Mutating a minibinder against a transglutaminase-like domain-containing protein

The surface that the binder covers on its target, a transglutaminase-like domain-containing protein, spans strands, helices and loops, and mixes hydrophobic side chains with charges of both signs. The binder is a helical miniprotein of 73 residues. All structures and outcomes here are computed, so a prediction, not an assay, decides each trial.

Target sequence: MNPIRDKNFSSSGQPSASVSNGMKRLSRPQSGLTSSEYTQLAALTTPVKIQDFLDTLPMNWEKRGDTHMSPRRVLRESKAHCIEGALLAAAALWLAGERPLIMNISPRLGRGDDDHVVALYKRGGYWGAISKTNHASIRFRDPVYRTLRELALSYFHEWFINSTGEKVLECYSRPLDLRRFGAGWLTAEKDLWEVADVLSEREHYFLVPKRNWRYVRPADPMELKAGRLIEWPKSHPRT

Starting binder: MKEFIERLLKMSTKEVIKELEKEGITPEQFEELVLEYIEESYPNDDISDQNEYKLKIFVKKYARYVKKNGLNR

Co-folded model of the target and the binder:
Amino acid sequence: MNPIRDKNFSSSGQPSASVSNGMKRLSRPQSGLTSSEYTQLAALTTPVKIQDFLDTLPMNWEKRGDTHMSPRRVLRESKAHCIEGALLAAAALWLAGERPLIMNISPRLGRGDDDHVVALYKRGGYWGAISKTNHASIRFRDPVYRTLRELALSYFHEWFINSTGEKVLECYSRPLDLRRFGAGWLTAEKDLWEVADVLSEREHYFLVPKRNWRYVRPADPMELKAGRLIEWPKSHPRT
Amino acid sequence: MKEFIERLLKMSTKEVIKELEKEGITPEQFEELVLEYIEESYPNDDISDQNEYKLKIFVKKYARYVKKNGLNR
Repeated sequence: MNPIRDKNFSSSGQPSASVSNGMKRLSRPQSGLTSSEYTQLAALTTPVKIQDFLDTLPMNWEKRGDTHMSPRRVLRESKAHCIEGALLAAAALWLAGERPLIMNISPRLGRGDDDHVVALYKRGGYWGAISKTNHASIRFRDPVYRTLRELALSYFHEWFINSTGEKVLECYSRPLDLRRFGAGWLTAEKDLWEVADVLSEREHYFLVPKRNWRYVRPADPMELKAGRLIEWPKSHPRT
Repeated sequence: MKEFIERLLKMSTKEVIKELEKEGITPEQFEELVLEYIEESYPNDDISDQNEYKLKIFVKKYARYVKKNGLNR
């Protein structure tokens, strides 16, 4: 189900502060962050500023899935992969008085690609996304999507296997509101596998009718060239 | 093996992991079995989105489980 269900769920009589989260910012004492950490994240007052900050960070090239660093660890280590970047973005949004929402986007099994996690934001009732990636594709999404399905589909044509051109984007998750974990995830020293597991186990909505996969066109030569625009670590040769 | 996969779909992730270990199935072998099952199901729409996603999660979590439990052999 899409964001419309969430709106209907909210209207079903939830009168608490959780319904009005945009009225209060998470305070520094509530966050558990040091003054320095809080100041850094609180300075990221807009989705664009958050994305620009993430773009300054080197990609976390440790084995994929080996770390799931909290925002504290990302600030300290000055690197992030996709879920770590999404968590930092969600933290900055929460400090700015917005819901700390993340969403999983998942490719077909066995194609040699991994899930991607984005942070979500809204402006004027429209969805956008903040994304940590070293690719030219699957990046920041401006708030022009009426539904999360539209947002997820905006990635479809750019999400292909570079060696074959096979387009592989399959599904996207129901959003995860990180407030369910309290504030401890902001400052955790251990890897946040519980957050990743809860996210992966949420309902996912499939984008492509199963019978239509046979009609999906592989990326053409121009698209393949664009897909090879990747920011590599300095010690990694470009090919 | 169709019946095996369909039995796993009725189990929890923990139960699936134990069953795969008991049967001596490697993460690579399990992924191959799941992919074959999914592809055979597509022409007739024989697999729901929910079940297809569950199988994907079983594959990923079993691979992580084997890696983490010192099975770097």

Each trial mutates the best design so far and is compared with it. Mutations are carried forward only when they improve on that design.

Q: Binder D49, in helix 4, lies against target F206 and forms a salt bridge with target K210, while binder K68 has no lasting contact. Is the D49F/K68L variant predicted to be a stronger binder than the starting design?

A: No, weaker. F49 reaches target E170, C171, H204, Y205 and F206, but the salt bridge goes and the binder shifts. The wider packing may not repay those changes, though K68L could also contribute.

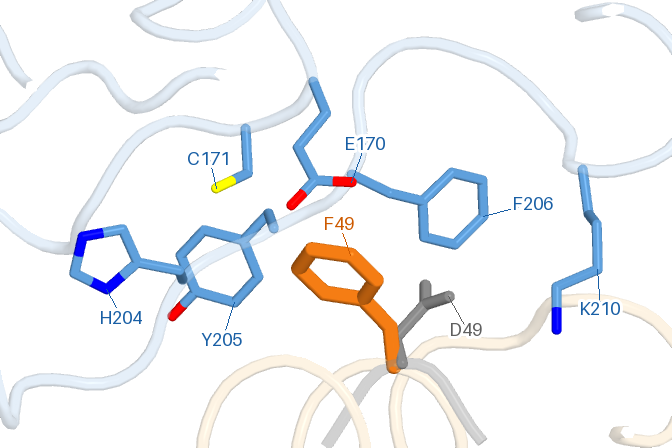
D49F beside target E170, H204, F206 and K210, with the old side chain gray, the new one orange and target residues blue. Only one of the repeated predictions is pictured each time, with dashes for its possible hydrogen bonds; a bond that most other predictions lack is treated as absent in the text.

Q: Binder E21, in helix 2, makes no regular contact with the target. In which direction, if any, does E21L move predicted binding?

A: There is no clear change. Leucine also stays off the target, which probably explains why losing the charge matters little.

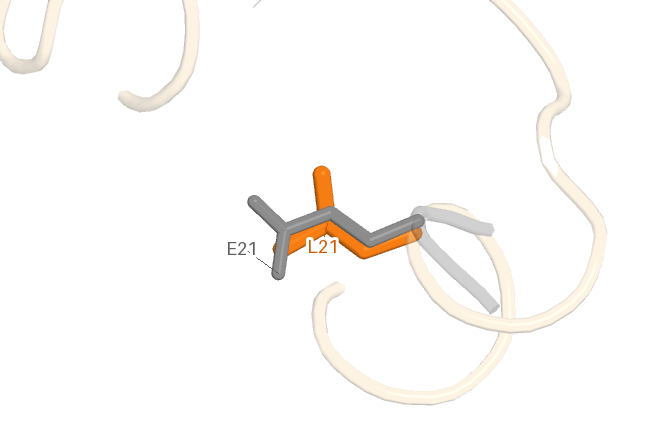
E21L, with no target residue near enough to draw.

Q: Binder S48, in a loop, grazes target K210. Binder Y53, in helix 4, rests against target C171, H204 and F206 and hydrogen-bonds to H204 and the S200 backbone. With S48T/Y53F, is the binder predicted to become less sticky?

A: Yes, far less sticky. T48 has no stable contact, and F53, lacking the hydroxyl, loses both hydrogen bonds and packs only against target H204. Binder V34 and Y42 lose contacts too. Poorer seating at position 53 is a plausible cause, but the two mutations are not separated.

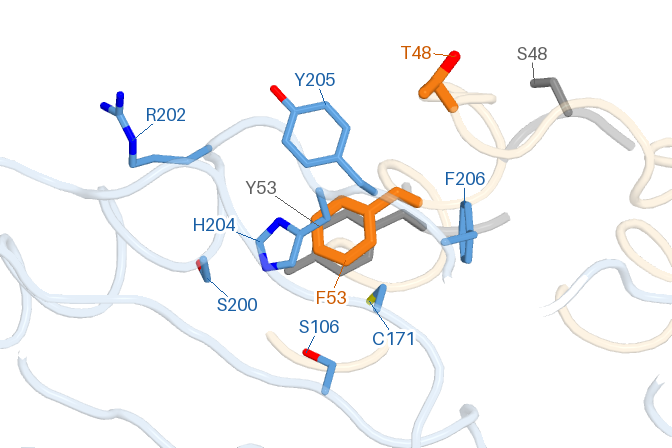
S48T/Y53F, with target C171, S200, H204 and F206.

Q: In helix 4, binder E52 touches target F206, pairs with K210 and sits near the like-charged E170, while binder I57 meets target S200. How would E52H/I57P change the modelled engagement?

A: It weakens engagement. H52 only brushes target K210, and P57 hardly reaches target S200. Proline lacks the backbone hydrogen that a helix relies on, so it may unsettle helix 4, though this pair cannot assign blame.

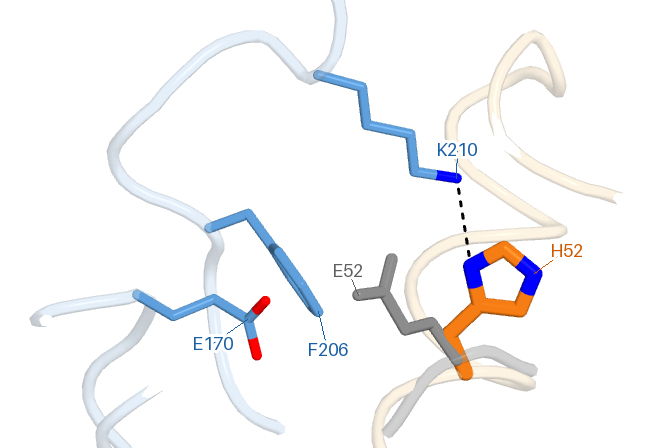
E52H, from the E52H/I57P pair, with target E170, F206 and K210.

Q: Binder D45, in a loop, forms a salt bridge with target R211, and binder D49 forms one with target K210 while touching F206. Does D45K/D49E hurt predicted binding?

A: Yes, it hurts. K45 puts a positive charge near target R211, and the longer E49 keeps target F206 but misses K210. Losing both charge pairs at this basic patch is the likely cost.

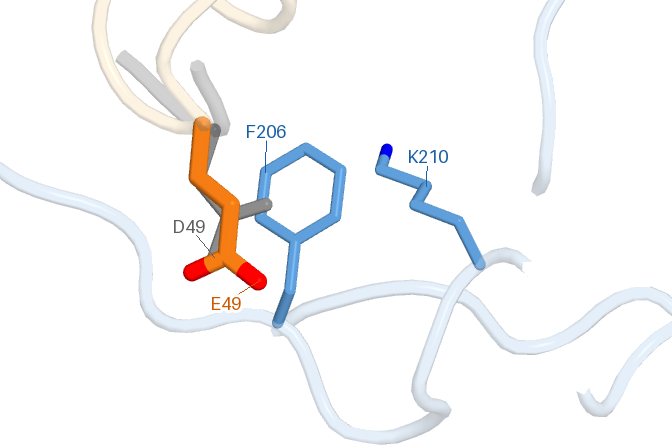
D49E, with target F206 and K210.

Q: Binder E39, in helix 3, only skims target R111. Is the E39Q variant expected to bind more strongly than the best design so far?

A: No, it is about equivalent. The neutral Q39 holds no target residue, and binder Y42 leaves target W213. Neither contact appears to count for much.

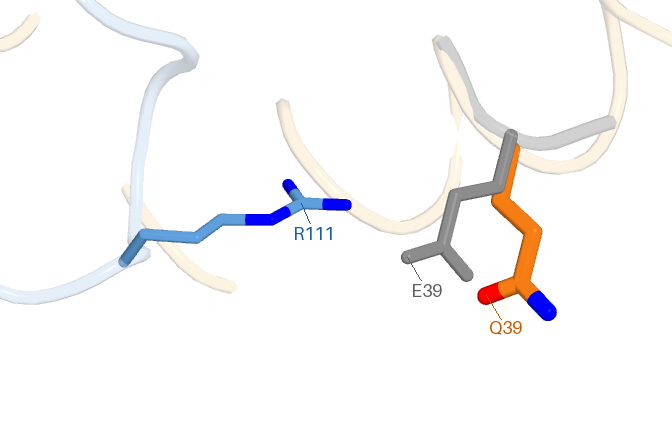
E39Q, with target R111.

Q: Binder Y53 has its ring against target C171, H204 and F206, with hydrogen bonds to S200 and H204. Which way, if at all, does Y53N send computed binding?

A: Steeply downward. N53 still meets target H204 and F206 but loses C171 and both hydrogen bonds, while binder I57 gains target E201. A small polar amide probably fills this largely aromatic site poorly.

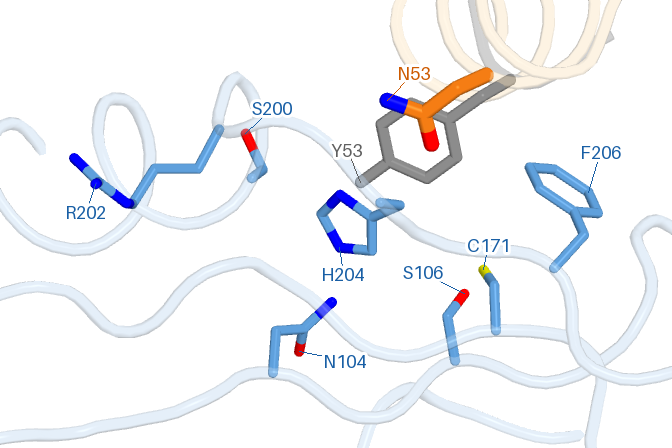
Y53N, with target C171, S200, H204 and F206.

Q: Binder L35, in helix 3, lies on target loop residues L109 and G110, and binder I57 touches target S200. Does L35V/I57L make the binder less sticky in the prediction?

A: No, it becomes stickier, and both mutations are carried forward. V35 keeps target L109, L57 spans target S200 and E201, and binder E31 now touches target L109 and hydrogen-bonds to the G110 backbone. The smaller valine may let E31 approach the loop, or leucine may fit the target helix better. Neither mutation can take sole credit.

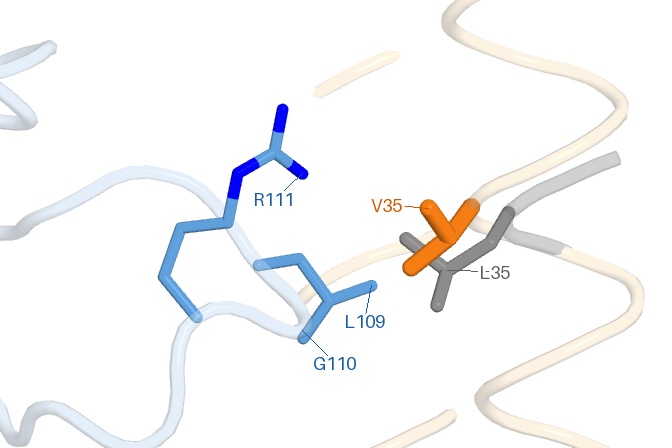
L35V, with target L109, G110 and R111.

Q: In the design carrying L35V/I57L, binder Y53 retains its packing with target C171, H204 and F206 and its hydrogen bonds. What would Y53L do to predicted engagement?

A: It leaves engagement about unchanged, so tyrosine stays. L53 touches target H204 and F206 without the hydrogen bonds, suggesting that they are dispensable here. Leucine may suit the site better than asparagine because it is hydrophobic, but so is phenylalanine. The contacts do not explain the difference, and the accompanying mutations may matter.

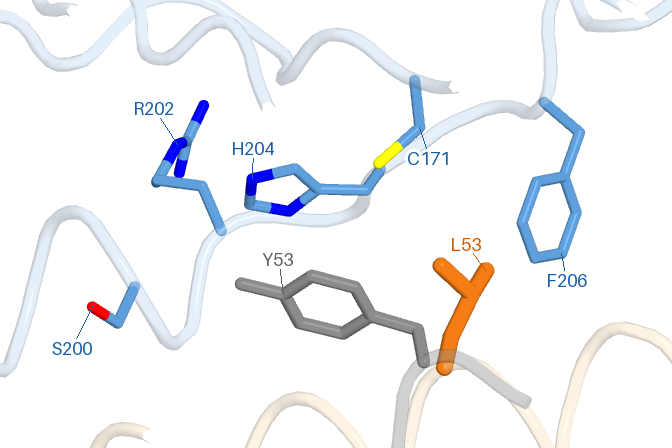
Y53L, with target C171, S200, H204 and F206.

Q: Binder V34, in helix 3, and K56, in helix 4, both touch target L109. K56 also hydrogen-bonds to target S106 and the P107 backbone and forms a salt bridge with E170. Does V34M/K56I harm modelled binding?

A: Yes, severely. M34 finds no steady partner, I56 meets only target F206, and the binder shifts, breaking the bridge from its D49 to target K210. Isoleucine cannot reproduce lysine's polar network, a likely cause, although V34M may share the blame.

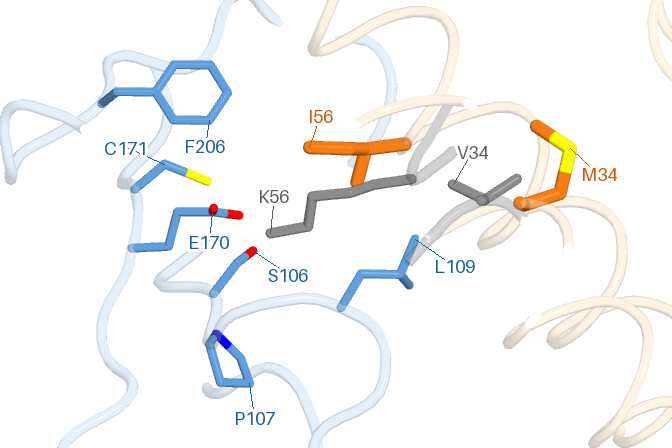
V34M/K56I, with target S106, P107, L109, E170 and F206.

Q: Binder M1, at the start of the chain, has no settled target contact. Is the M1H variant a stronger predicted binder than the best design so far?

A: No, the two are roughly equal. Histidine makes no contact either, so this position probably lies outside the interface.

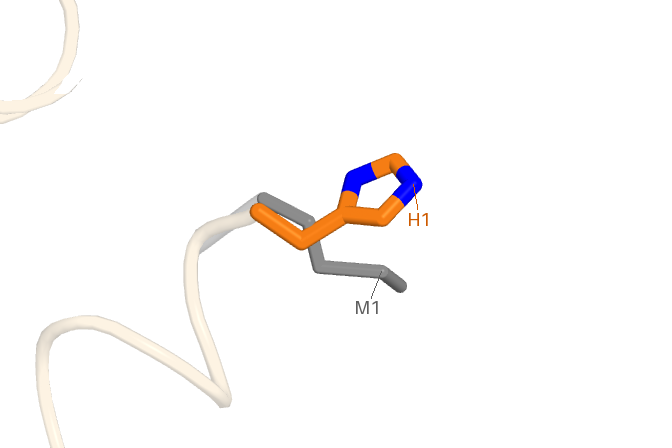
M1H, with no target residue within drawing range.

Q: In the best design so far, binder E39 now forms salt bridges with target R108 and R111. Does E39L move expected binding up, down or neither?

A: Neither, to any clear degree. L39 loses both bridges and gains nothing in their place. They may be worth little because water competes well for charges at the edge of an interface.

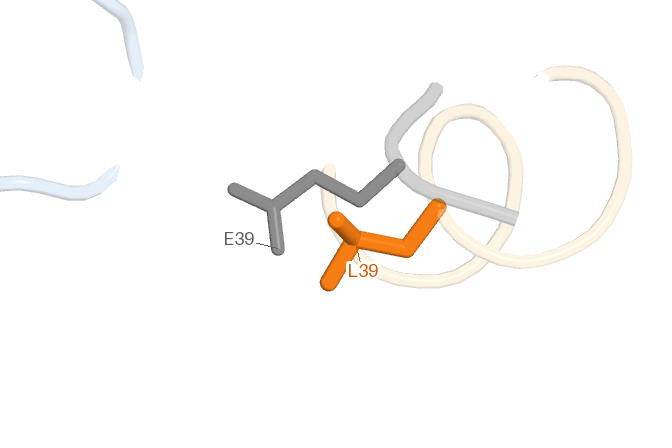
E39L, with the old binder laid onto the new pose and no target residue close enough to draw.

Q: Binder K67, late in helix 4, forms a salt bridge with target D66. With K67P, does the modelled binder become less sticky?

A: Yes, less sticky. The binder repositions, and P67 lies against target D115 and V117 instead. The lost charge pair and proline's strain on the helix could both contribute.

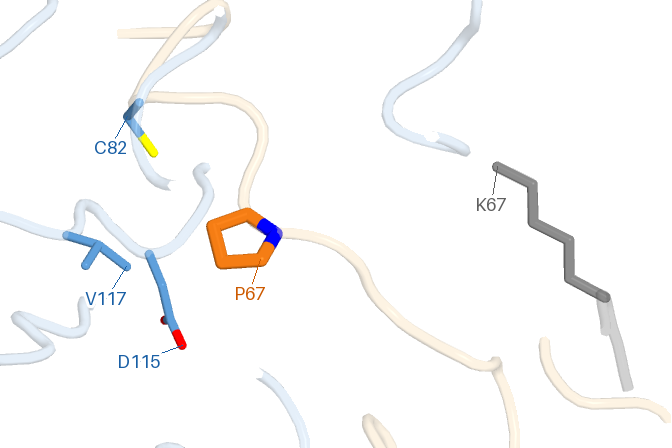
K67P, with the old binder laid onto the new pose, near target C82, D115 and V117.

Q: Binder S48 brushes target K210, and binder E52 pairs with that lysine, touches target F206 and lies near E170. How would S48N/E52K alter computed engagement?

A: It weakens engagement. N48 still only brushes target K210, while K52 keeps target F206 and switches its salt bridge to E170. A bond to K210 may be the more useful one, though the part played by S48N is unresolved.

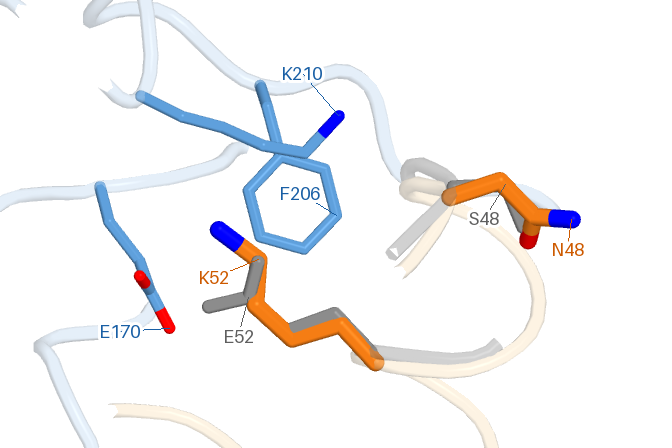
S48N/E52K, with target E170, F206 and K210.

Q: Binder L57 rests on target S200 and E201. Binder R64, also in helix 4, lies against target W193 and pairs with D197. Does L57T/R64K hurt binding in the prediction?

A: Yes, it does. T57 scarcely reaches target S200, and K64 keeps target W193 but loses D197. Both new side chains are shorter, so reach may matter even where charge is preserved.

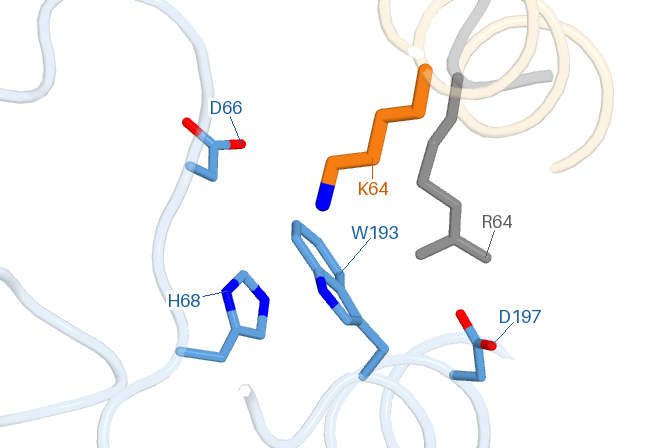
Binder R64K, with target D66, H68, W193 and D197.

Q: Binder D45 now only grazes target K210 and R211, while binder E52 still holds target F206 and K210 close to E170. What direction, if any, does predicted binding take with D45Y/E52D?

A: Downward: binding deteriorates. Y45 leans on target K210, and D52 keeps the salt bridge but no longer reaches target F206. That lost packing may be the cost, though the bulky tyrosine could also be responsible.

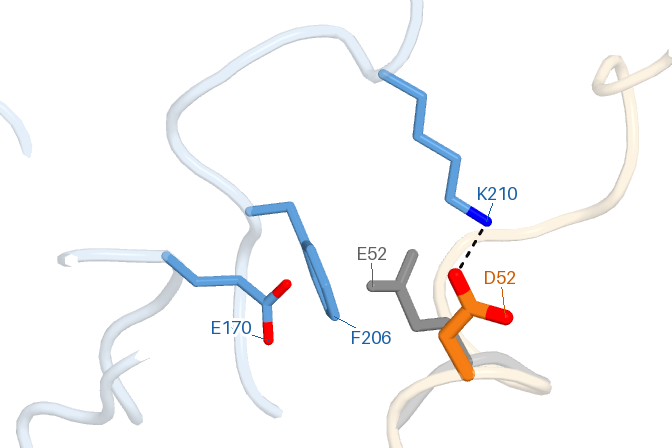
E52D, with target E170, F206 and K210.

Q: Binder E52 touches target F206 and sits between the attracting K210 and the repelling E170. With E52H alone, is the binder expected to become less sticky?

A: No, it becomes stickier, and E52H is carried forward. H52 lies against target F206 and hydrogen-bonds to K210. Binder E31, D45 and K60 add packing with target G110, R211 and D115, respectively. A mostly neutral histidine probably keeps both useful contacts while easing the repulsion. This points to proline as the problem in E52H/I57P, although that variant also lacks L35V.

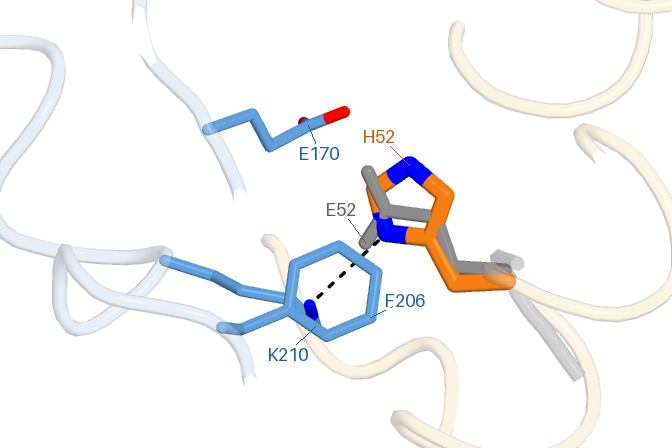
E52H alone, with target E170, F206 and K210.

Q: With E52H in place, binder K68, in helix 4, lies against target W193. Does K68R harm predicted binding?

A: No, binding is essentially unchanged, and lysine stays. R68 touches the same tryptophan, and either long, positive side chain can probably lie along its ring.

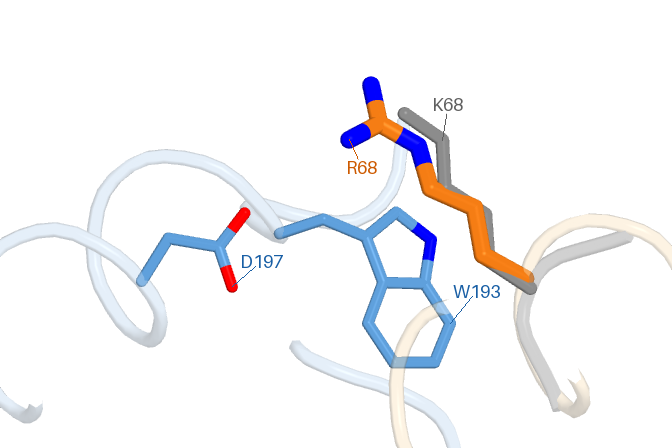
K68R, with target W193 and D197.

The best design overall carries L35V/E52H/I57L. It is predicted to bind better than the starting design, and its interface is modelled with confidence.

Final binder: MKEFIERLLKMSTKEVIKELEKEGITPEQFEELVVEYIEESYPNDDISDQNHYKLKLFVKKYARYVKKNGLNR

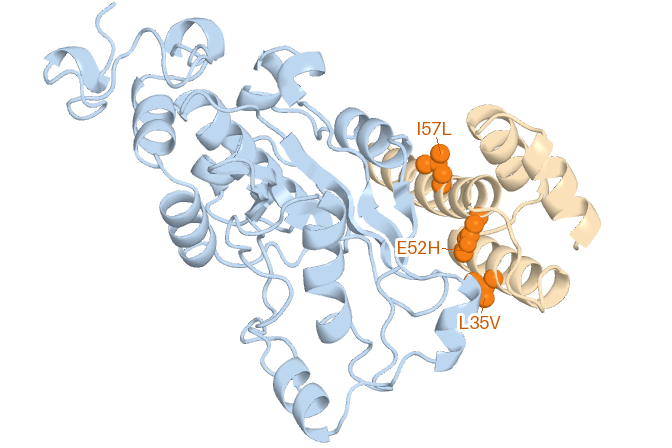
The whole final complex, with the target pale blue, the binder pale orange and the side chains changed by L35V/E52H/I57L as orange spheres.

The predictions favor an interface carried by binder helix 4. At position 52 they favor histidine, which reaches target F206 and K210 without setting a negative charge beside E170. Position 53 does well with tyrosine against target H204 and F206, and tolerates leucine. Paired mutations suggest, less directly, keeping aspartate at 49 for target K210, lysine at 56 for target S106, P107 and E170, leucine at 57 for target S200 and E201, and arginine at 64 for target W193 and D197. Binder K60, K61 and K67 supply positive partners for target D115, E201 and D66, while in helix 3 a compact V35 and its neighbor E31 meet the target loop around L109.

The predictions disfavor proline in helix 4, asparagine at 53 and the S48T/Y53F pair, along with combinations that strip the polar contacts of binder K56, shorten side chains at 52, 57 and 64, or put lysine near target K210 and R211. The mutations tried singly at binder positions 1, 21, 39 and 68 make little predicted difference.